Designing a minibinder against RsfS

The target is ribosomal silencing factor RsfS from Deferribacter.

Target sequence: MENLKLIYNVLDDKKGEDIVIYDIKNVSSIADFMVICTCTSEVHLEAVANELLFVMKHEKDLLPIAVDGLGKSRWVCIDFGDVIIHLMTDDVRKFYDLESIWGDCDKVSV

Starting binder: RRSFLERLRKALRHPNSKFGRRFLQFFQYLFEGKKPSKEDIEEFLEAFGGITAEELYEELEEAAKEVDPKGVEGRVIRLAAEALKAYIEEERQ

A model of the two together, with the target as the first chain:
């Protein structure tokens, strides 16, 4: 929960849009939470991803298990283990529609 | 070699990889209640290294025993198994 609040604040401070946090721990074994955030461009997406990685490392000593799509991409996935974060442009978010799989889960307010 | 369940979980964790995107597109189609075409099934089988539909069906049945049927993994496995069963029956006609 403390990590989620920090993640949300970084995304919001960096002007991420349509930030949603799903509690997935009771419907899947892969993680506890899934965060989805819309970015306006590849450049914005990369800036948000780098800031999030920096903040989580320096404030929480938390390194990702994996980062996919960083650099010239419209979809970055940052896997912190218990929390998985998707940064997507609006077109990618709509096309792949992760919420068709996860959207019935409870949303988390931080 | 990773089991189907390990591959499914990896695709759910990291859906933006080439393999994950193929997985995601296939299962969104199934979640919408649409019947995948023969070509859709064959492309999916190719993503698993050319496994036969019968072999993948058997792997899905084994994976189903290891997951909560009400959870996302269980739902994905059930929908995929139903699609493969229909494909196998149509190919035998």
């Amino acid at each position: 929960m403390e990590n989620l609040k920090l993640i949300y604040n970084v995304l919001d401070d960096k002007k991420g849009e349509d930030i949603v946090i799903y509690d997935i721990k009771n419907v899947s074994s892969i993680a506890d939470f899934m965060v989805i955030c819309t970015c306006t461009s590849e450049v914005h997406l990369e800036a948000v991803a780098n800031e999030l990685l920096f903040v989580m490392k320096h404030e929480k000593d938390l390194l990702p298990i994996a980062v996919d799509g960083l650099g010239k991409s419209r979809w970055v996935c940052i896997d912190f283990g218990d929390v998985i974060i998707h940064l997507m442009t609006d077109d990618v978010r709509k096309f792949y529609d992760l919420e068709s799989i996860w959207g019935d889960c409870d949303k988390v307010s931080v | 070699r990773r089991s189907f369940l390990e591959r499914l979980r990896k695709a759910l964790r990291h859906p933006n990889s080439k393999f994950g995107r193929r997985f995601l597109q296939f299962f969104q189609y199934l979640f919408e209640g649409k019947k995948p075409s023969k070509e859709d099934i064959e492309e999916f089988l190719e993503a698993f290294g050319g496994i036969t539909a019968e072999e993948l069906y058997e792997e899905l049945e084994e994976a189903a025993k290891e997951v909560d049927p009400k959870g996302v993994e269980g739902r994905v496995i059930r929908l995929a198994a139903e699609a493969l069963k229909a494909y196998i029956e149509e190919e035998r006609q």

Nothing here is measured: every structure and every effect on binding is a computed prediction.

1. Problem: Is Asn16Lys/Leu24Lys/Glu73Ala predicted to improve binding over the baseline (the best design so far, here the starting binder), or is it a liability? Solution: It is a large liability, and no reliable complex emerges. In the baseline, binder Asn16 hydrogen-bonds to the backbone of target Asp68 and Trp75, Leu24 rests on target Tyr96, Leu98 and Ile101, and Glu73 hydrogen-bonds to target Ser28 and Ser29. Lysine at 24 probably suits that greasy patch poorly, and alanine cannot make side-chain hydrogen bonds. The baseline changes only when a variant beats it, so these swaps are dropped.

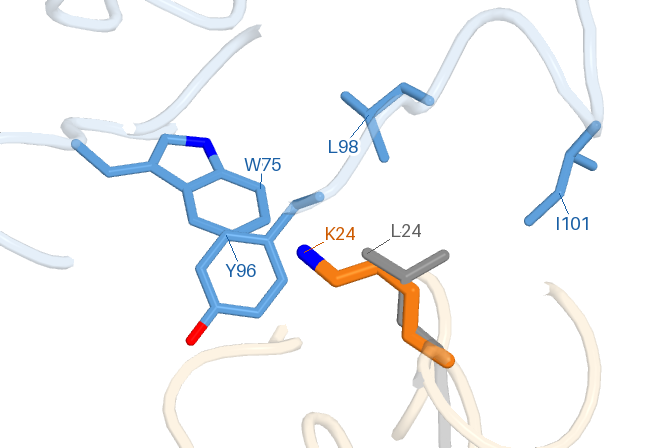
Leu24Lys laid onto the baseline pose, with the old side chain gray, the new one orange and target Trp75, Tyr96, Leu98 and Ile101 blue. Dashes in these pictures mark polar contacts in a single prediction; the text follows the consensus of the predictions, so the two can differ.

2. Problem: Would Pro15Met/Phe31Trp/Glu73Asp be a stronger or a weaker candidate for binding the target? Solution: Weaker, the prediction suggests. Met15 keeps the loop proline's contacts with target Trp75, His86 and Leu98 and adds Met34 and Trp102. Trp31 still touches target Ile101 and gains a hydrogen bond to the Ser100 backbone. However, the shorter Asp73 bonds only to target Ser28, and binder Leu24 loses Ile101. These losses may outweigh the gains.

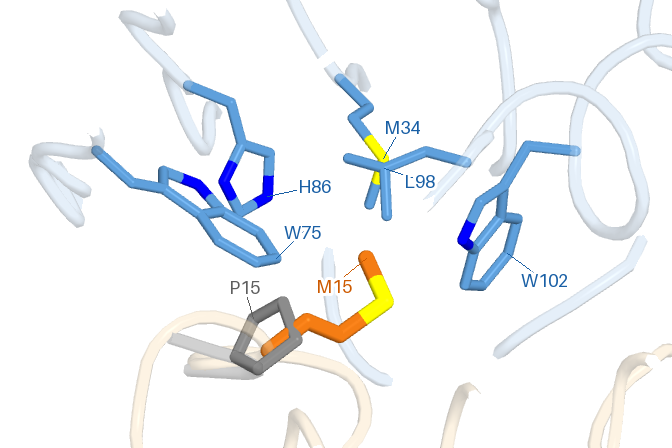
Pro15Met with target Met34, Trp75, His86, Leu98 and Trp102.

3. Problem: Can Leu12Phe/Arg21Asn/Val72Thr be regarded as beneficial for engaging the target? Solution: No, it is predicted to be highly detrimental. Phe12, in helix 1, meets target Ile30 and Trp102 as leucine does. Asn21 keeps target Tyr96 but loses Trp75, and the more polar Thr72 gives up packing on target Val27 and Ile101. Binder Pro15, Leu24 and Glu73 also shed contacts, suggesting a generally looser fit.

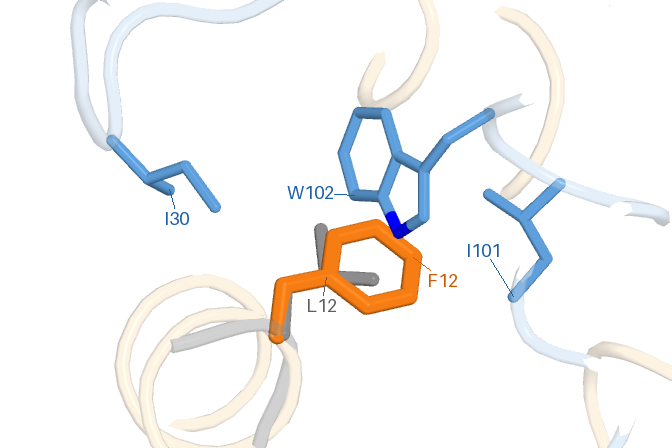
Leu12Phe with target Ile30, Ile101 and Trp102.

4. Problem: Which is expected to bind more tightly, Leu12Phe/Gln25Arg/Glu73Lys or the baseline? Solution: The baseline, by far. The variant has no dependable pose, so only the old contacts offer clues. Lys73 replaces a hydrogen-bond acceptor with a donor beside target Ser28 and Ser29, while the other swaps add bulk where the binder meets target Ile30, Trp102 and Tyr96. Any of these could contribute.

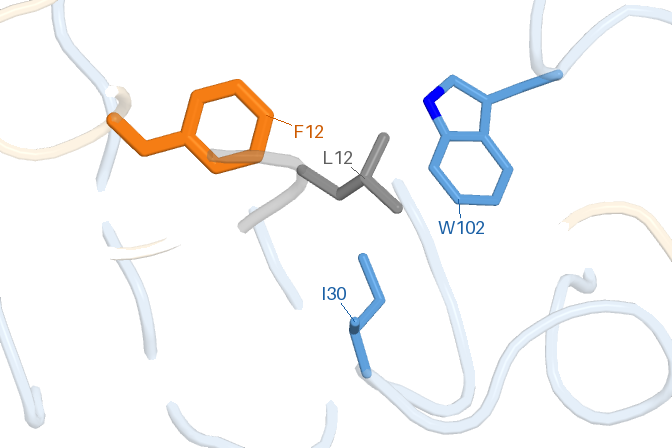
Leu12Phe laid onto the baseline pose, with target Ile30 and Trp102.

5. Problem: In which direction does Val72Ala push predicted binding? Solution: Downward. Ala72, in helix 5, keeps the backbone hydrogen bond to target Val27 and the contact with Trp102, but no longer packs against Val27 or Ile101. Binder Gln25 picks up target Phe95, which does not make up the loss. Threonine loses the same packing, so valine's two methyl groups appear to be what fills this hydrophobic spot.

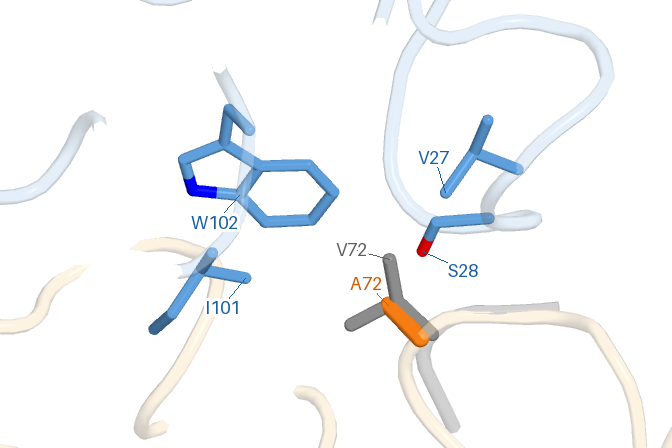
Val72Ala with target Val27, Ser28, Ile101 and Trp102.

6. Problem: Does modelled binding get worse or better with Arg9Lys/Asn16His/Gln25Met? Solution: Worse, most likely. Lys9 preserves arginine's contacts with target Ser29 and Ile30, and Met25 adds target Phe95 to Tyr96. His16 stays on target Trp75, touches Asp68 and Gly69, and trades the hydrogen bond to the Asp68 backbone for one to target Ser73. Binder Pro15 loses target Leu98. The larger histidine may shift the loop, though the contacts do not settle the cause.

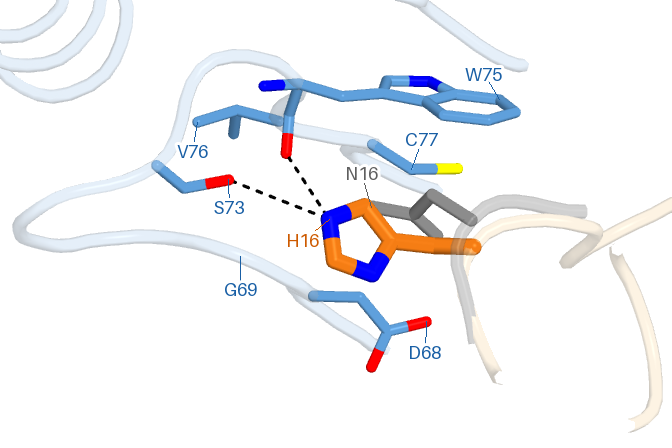
Asn16His with target Asp68, Gly69, Ser73 and Trp75.

7. Problem: Is Arg13Glu/Gln28Thr/Phe31Ile expected to improve binding, or is it a liability? Solution: It is a severe liability, leaving the binder's placement uncertain. In the baseline, Arg13 forms a salt bridge with target Asp79, hydrogen-bonds to the backbone of Ile30 and Gly81, and lies against Ile30 and Ile84. Glutamate would probably repel Asp79. Thr28 may also be too short for glutamine's bonds to the backbone of target Tyr96 and Asp97, and Ile31 changes the group facing Ile101.

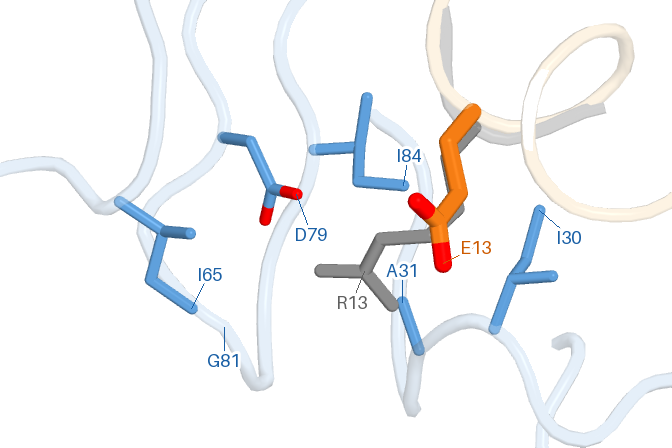
Arg13Glu with target Ile30, Asp79, Gly81 and Ile84.

8. Problem: Would Pro15Ile make a stronger or a weaker candidate? Solution: Much weaker, according to the prediction. Ile15 still touches target Trp75 and Leu98 but loses His86. That seems a small change for so large a drop. Proline's ring also restrains the backbone, so it may hold the binder's loop in a shape that other side chains cannot maintain.

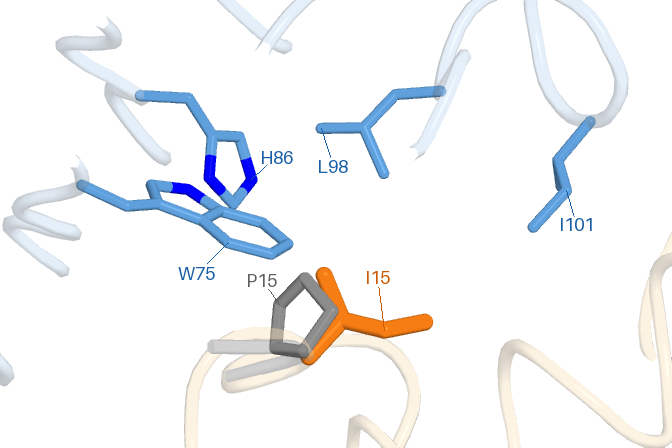
Pro15Ile with target Trp75, His86, Leu98 and Ile101.

9. Problem: Can Leu12Pro/Pro15Ile/Arg21Leu be considered beneficial for engaging the target? Solution: No, it is computed to be very detrimental, with no trustworthy pose. Pro15Ile is already costly alone. In addition, proline at 12 probably distorts helix 1 where it meets target Ile30 and Trp102, and leucine at 21 lacks arginine's reach along target Trp75 and Tyr96.

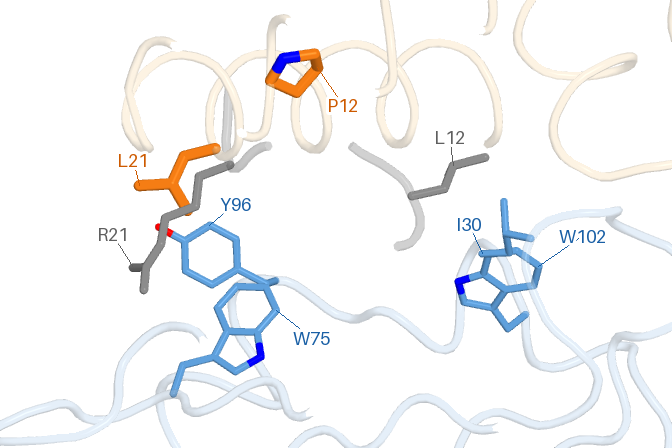
Arg21Leu and Leu12Pro laid onto the baseline pose, with target Ile30, Trp75, Tyr96 and Trp102.

10. Problem: Compare Arg13Trp/Pro15Val/Phe31Ile with the baseline: which has the tighter predicted binding? Solution: The baseline, by a wide margin, and the variant's docking is unresolved. Tryptophan cannot form the salt bridge to target Asp79, and valine, like isoleucine, lacks proline's restraint on the loop. The effect of Ile31, near target Ile101, cannot be separated from these.

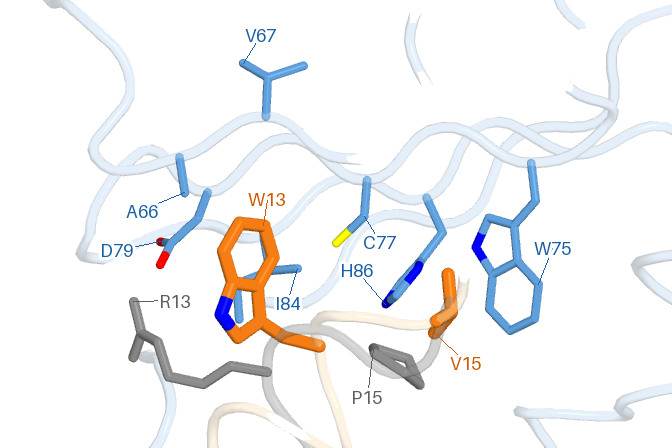
Arg13Trp and Pro15Val with target Trp75, Asp79, Ile84 and His86.

11. Problem: Which way does Arg13Lys/Pro15Arg/Gln25Met move predicted binding? Solution: Sharply downward, and no convincing complex forms. Lysine keeps the charge at 13 but may not reproduce arginine's spread of hydrogen bonds. Arg15 brings a long, charged chain to proline's compact site on target Trp75, His86 and Leu98, while Met25 alters the contact with Tyr96. This variant cannot show whether lysine alone would be tolerated.

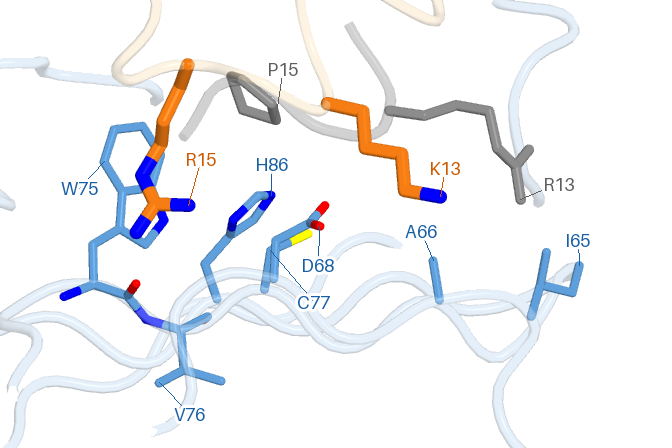
Arg13Lys and Pro15Arg laid onto the baseline pose, with target Asp68, Trp75, Cys77 and His86.

12. Problem: With Leu24Ala/Gln25Arg/Glu73Lys, is binding expected to get worse or better? Solution: Far worse, most likely, with no settled pose. Alanine in helix 2 is probably too small to cover target Tyr96, Leu98 and Ile101 as leucine does. Gln25Arg and Glu73Lys also appear together in variant 4, which fares similarly, so that pair may share the blame.

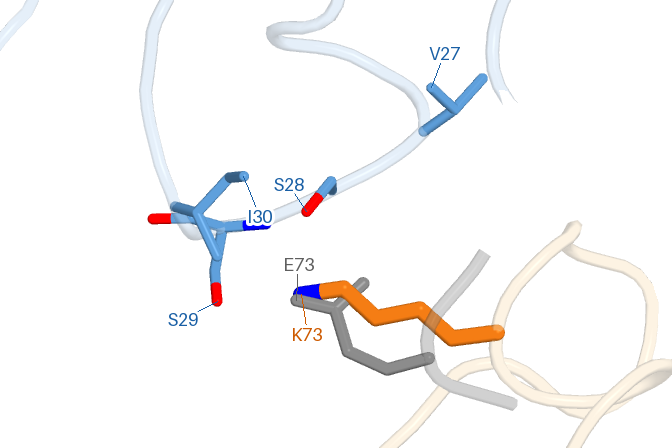
Glu73Lys laid onto the baseline pose, with target Val27, Ser28, Ser29 and Ile30.

13. Problem: Does Arg9Leu/His14Asn/Pro15Ala improve modelled binding, or is it a liability? Solution: It is a liability. Leu9 stays against target Ile30 but cannot hydrogen-bond to Ser29. Asn14 loses histidine's bond to target Asp79 and only grazes Ala66, Asp68 and Cys77. Ala15 retains just Trp75 of proline's target partners. Each swap removes something, so the cost may be shared.

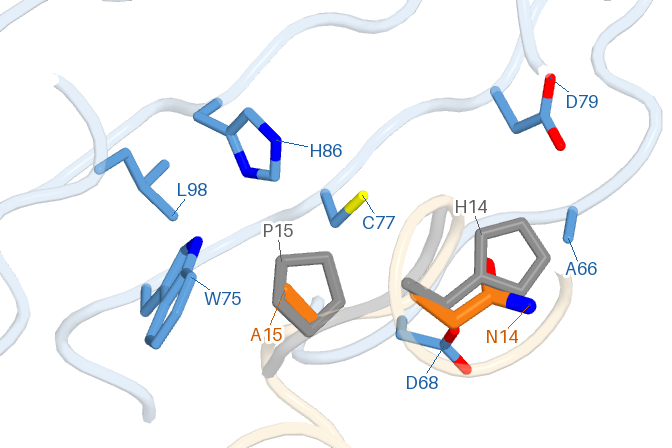
His14Asn and Pro15Ala with target Ala66, Asp68, Trp75, Cys77, Asp79, His86 and Leu98.

14. Problem: Would Phe31Ala be a stronger or a weaker candidate for binding? Solution: Stronger, the prediction suggests. Phe31, in helix 2, leans on target Ile101, whereas Ala31 makes no lasting contact. Binder Phe27 now meets Ile101, and Gln25 reaches target Phe95. Removing the ring may let the helix settle more comfortably against the target. This variant becomes the baseline.

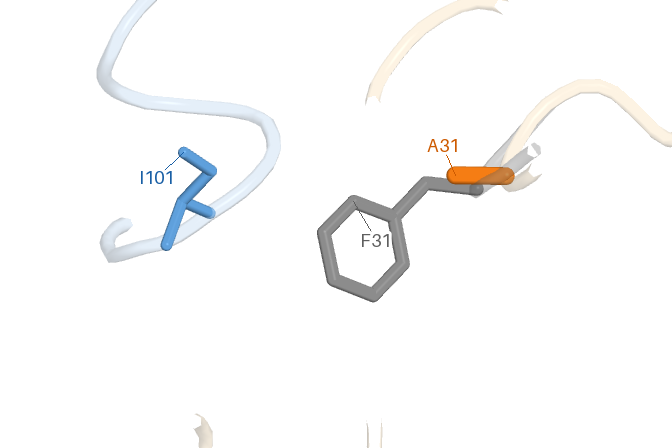
Phe31Ala with target Ile101.

15. Problem: Can Leu12Lys/Asn16Asp/Phe27Val be regarded as helpful for engaging the target? Solution: No, it is predicted to be strongly detrimental, and the pose is unreliable. Lys12 puts a charge where leucine meets hydrophobic target Ile30 and Trp102. Asp16 lacks asparagine's hydrogen-bond donor and may be repelled by target Asp68. Val27 removes the binder ring that touches target Ile101.

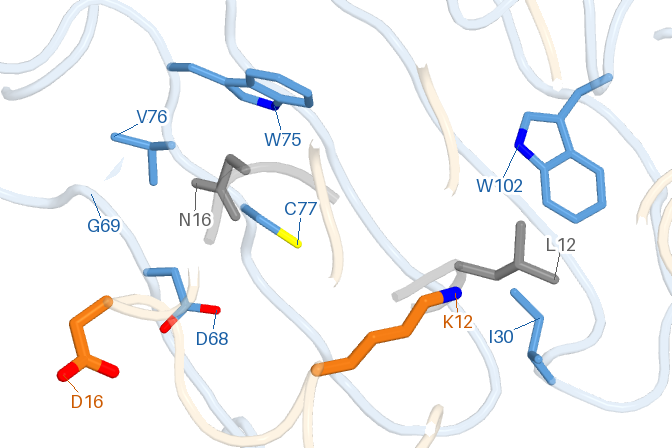
Leu12Lys and Asn16Asp laid onto the baseline pose, with target Ile30, Asp68, Trp75 and Trp102.

16. Problem: Which is computed to bind more tightly, Pro15Val/Asn16Arg/Arg21His or the baseline? Solution: The baseline, by a long way; the variant cannot be placed with confidence. All three original residues touch target Trp75, so the swaps probably disturb that site together. Arginine may be too long for asparagine's backbone bonds, and histidine too short to span target Trp75 and Tyr96.

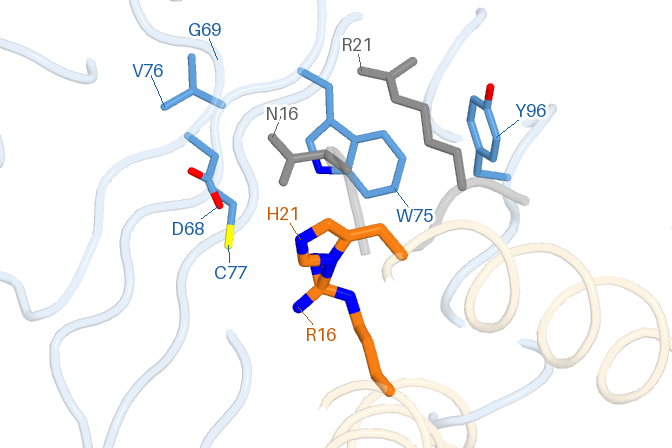
Asn16Arg and Arg21His laid onto the baseline pose, with target Asp68, Gly69, Trp75 and Tyr96.

17. Problem: In which direction does Phe4Val/Ser17Thr/Glu61Leu push expected binding? Solution: Upward. Position 4 in helix 1 and position 61 in helix 4 make no persistent target contact before or after. In the loop, Thr17 just brushes target Asp68, where serine has no steady partner. The contacts do not explain the gain, and no single swap can be credited. All three are kept.

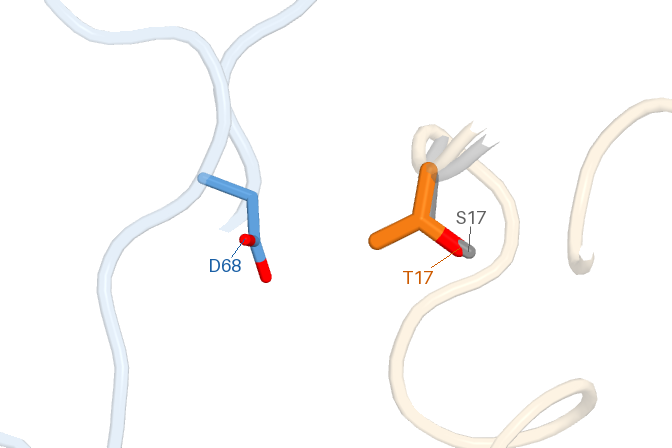
Ser17Thr with target Asp68.

The best design overall is variant 17, which carries Phe4Val/Ser17Thr/Phe31Ala/Glu61Leu and is predicted to bind better than the start. Its confidently modelled interface adds hydrogen bonds from binder Arg21 to target Tyr96 and from binder Gln28 to target Ser100. The Phe27 and Gln25 contacts gained in variant 14 do not persist.

Final binder: RRSVLERLRKALRHPNTKFGRRFLQFFQYLAEGKKPSKEDIEEFLEAFGGITAEELYEELLEAAKEVDPKGVEGRVIRLAAEALKAYIEEERQ

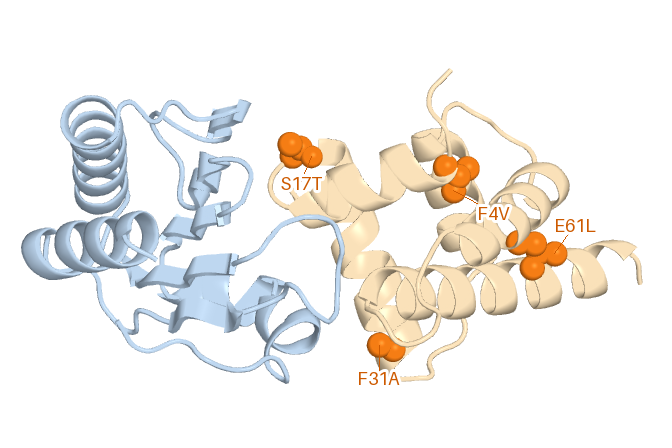
The final complex, with the target pale blue, the binder pale orange and side chains that differ from the start as orange spheres.

The predictions favor a binder that covers this target's hydrophobic patches with well-fitted nonpolar side chains: Leu12 on target Ile30 and Trp102, Pro15 on Trp75, His86 and Leu98, Leu24 on Tyr96, Leu98 and Ile101, and Val72 on Val27, Ile101 and Trp102. Around these, they favor polar groups of the right length and charge. Binder Arg13 and His14 engage target Asp79, Arg9 and Glu73 bond to the target's Ser28–Ser29 loop, Asn16 and Gln28 bond to target backbone, and Arg21 spans target Trp75 and Tyr96.

Single swaps support keeping Pro15 and Val72 and choosing alanine over phenylalanine at 31; the other preferences are inferred from combined swaps. The predictions argue against charges on the hydrophobic patches, an acid facing target Asp79, proline within helix 1 and shortening the central contact residues. Extra contacts alone do not ensure better predicted binding, and both gains come from changes at the edge of the interface or away from it.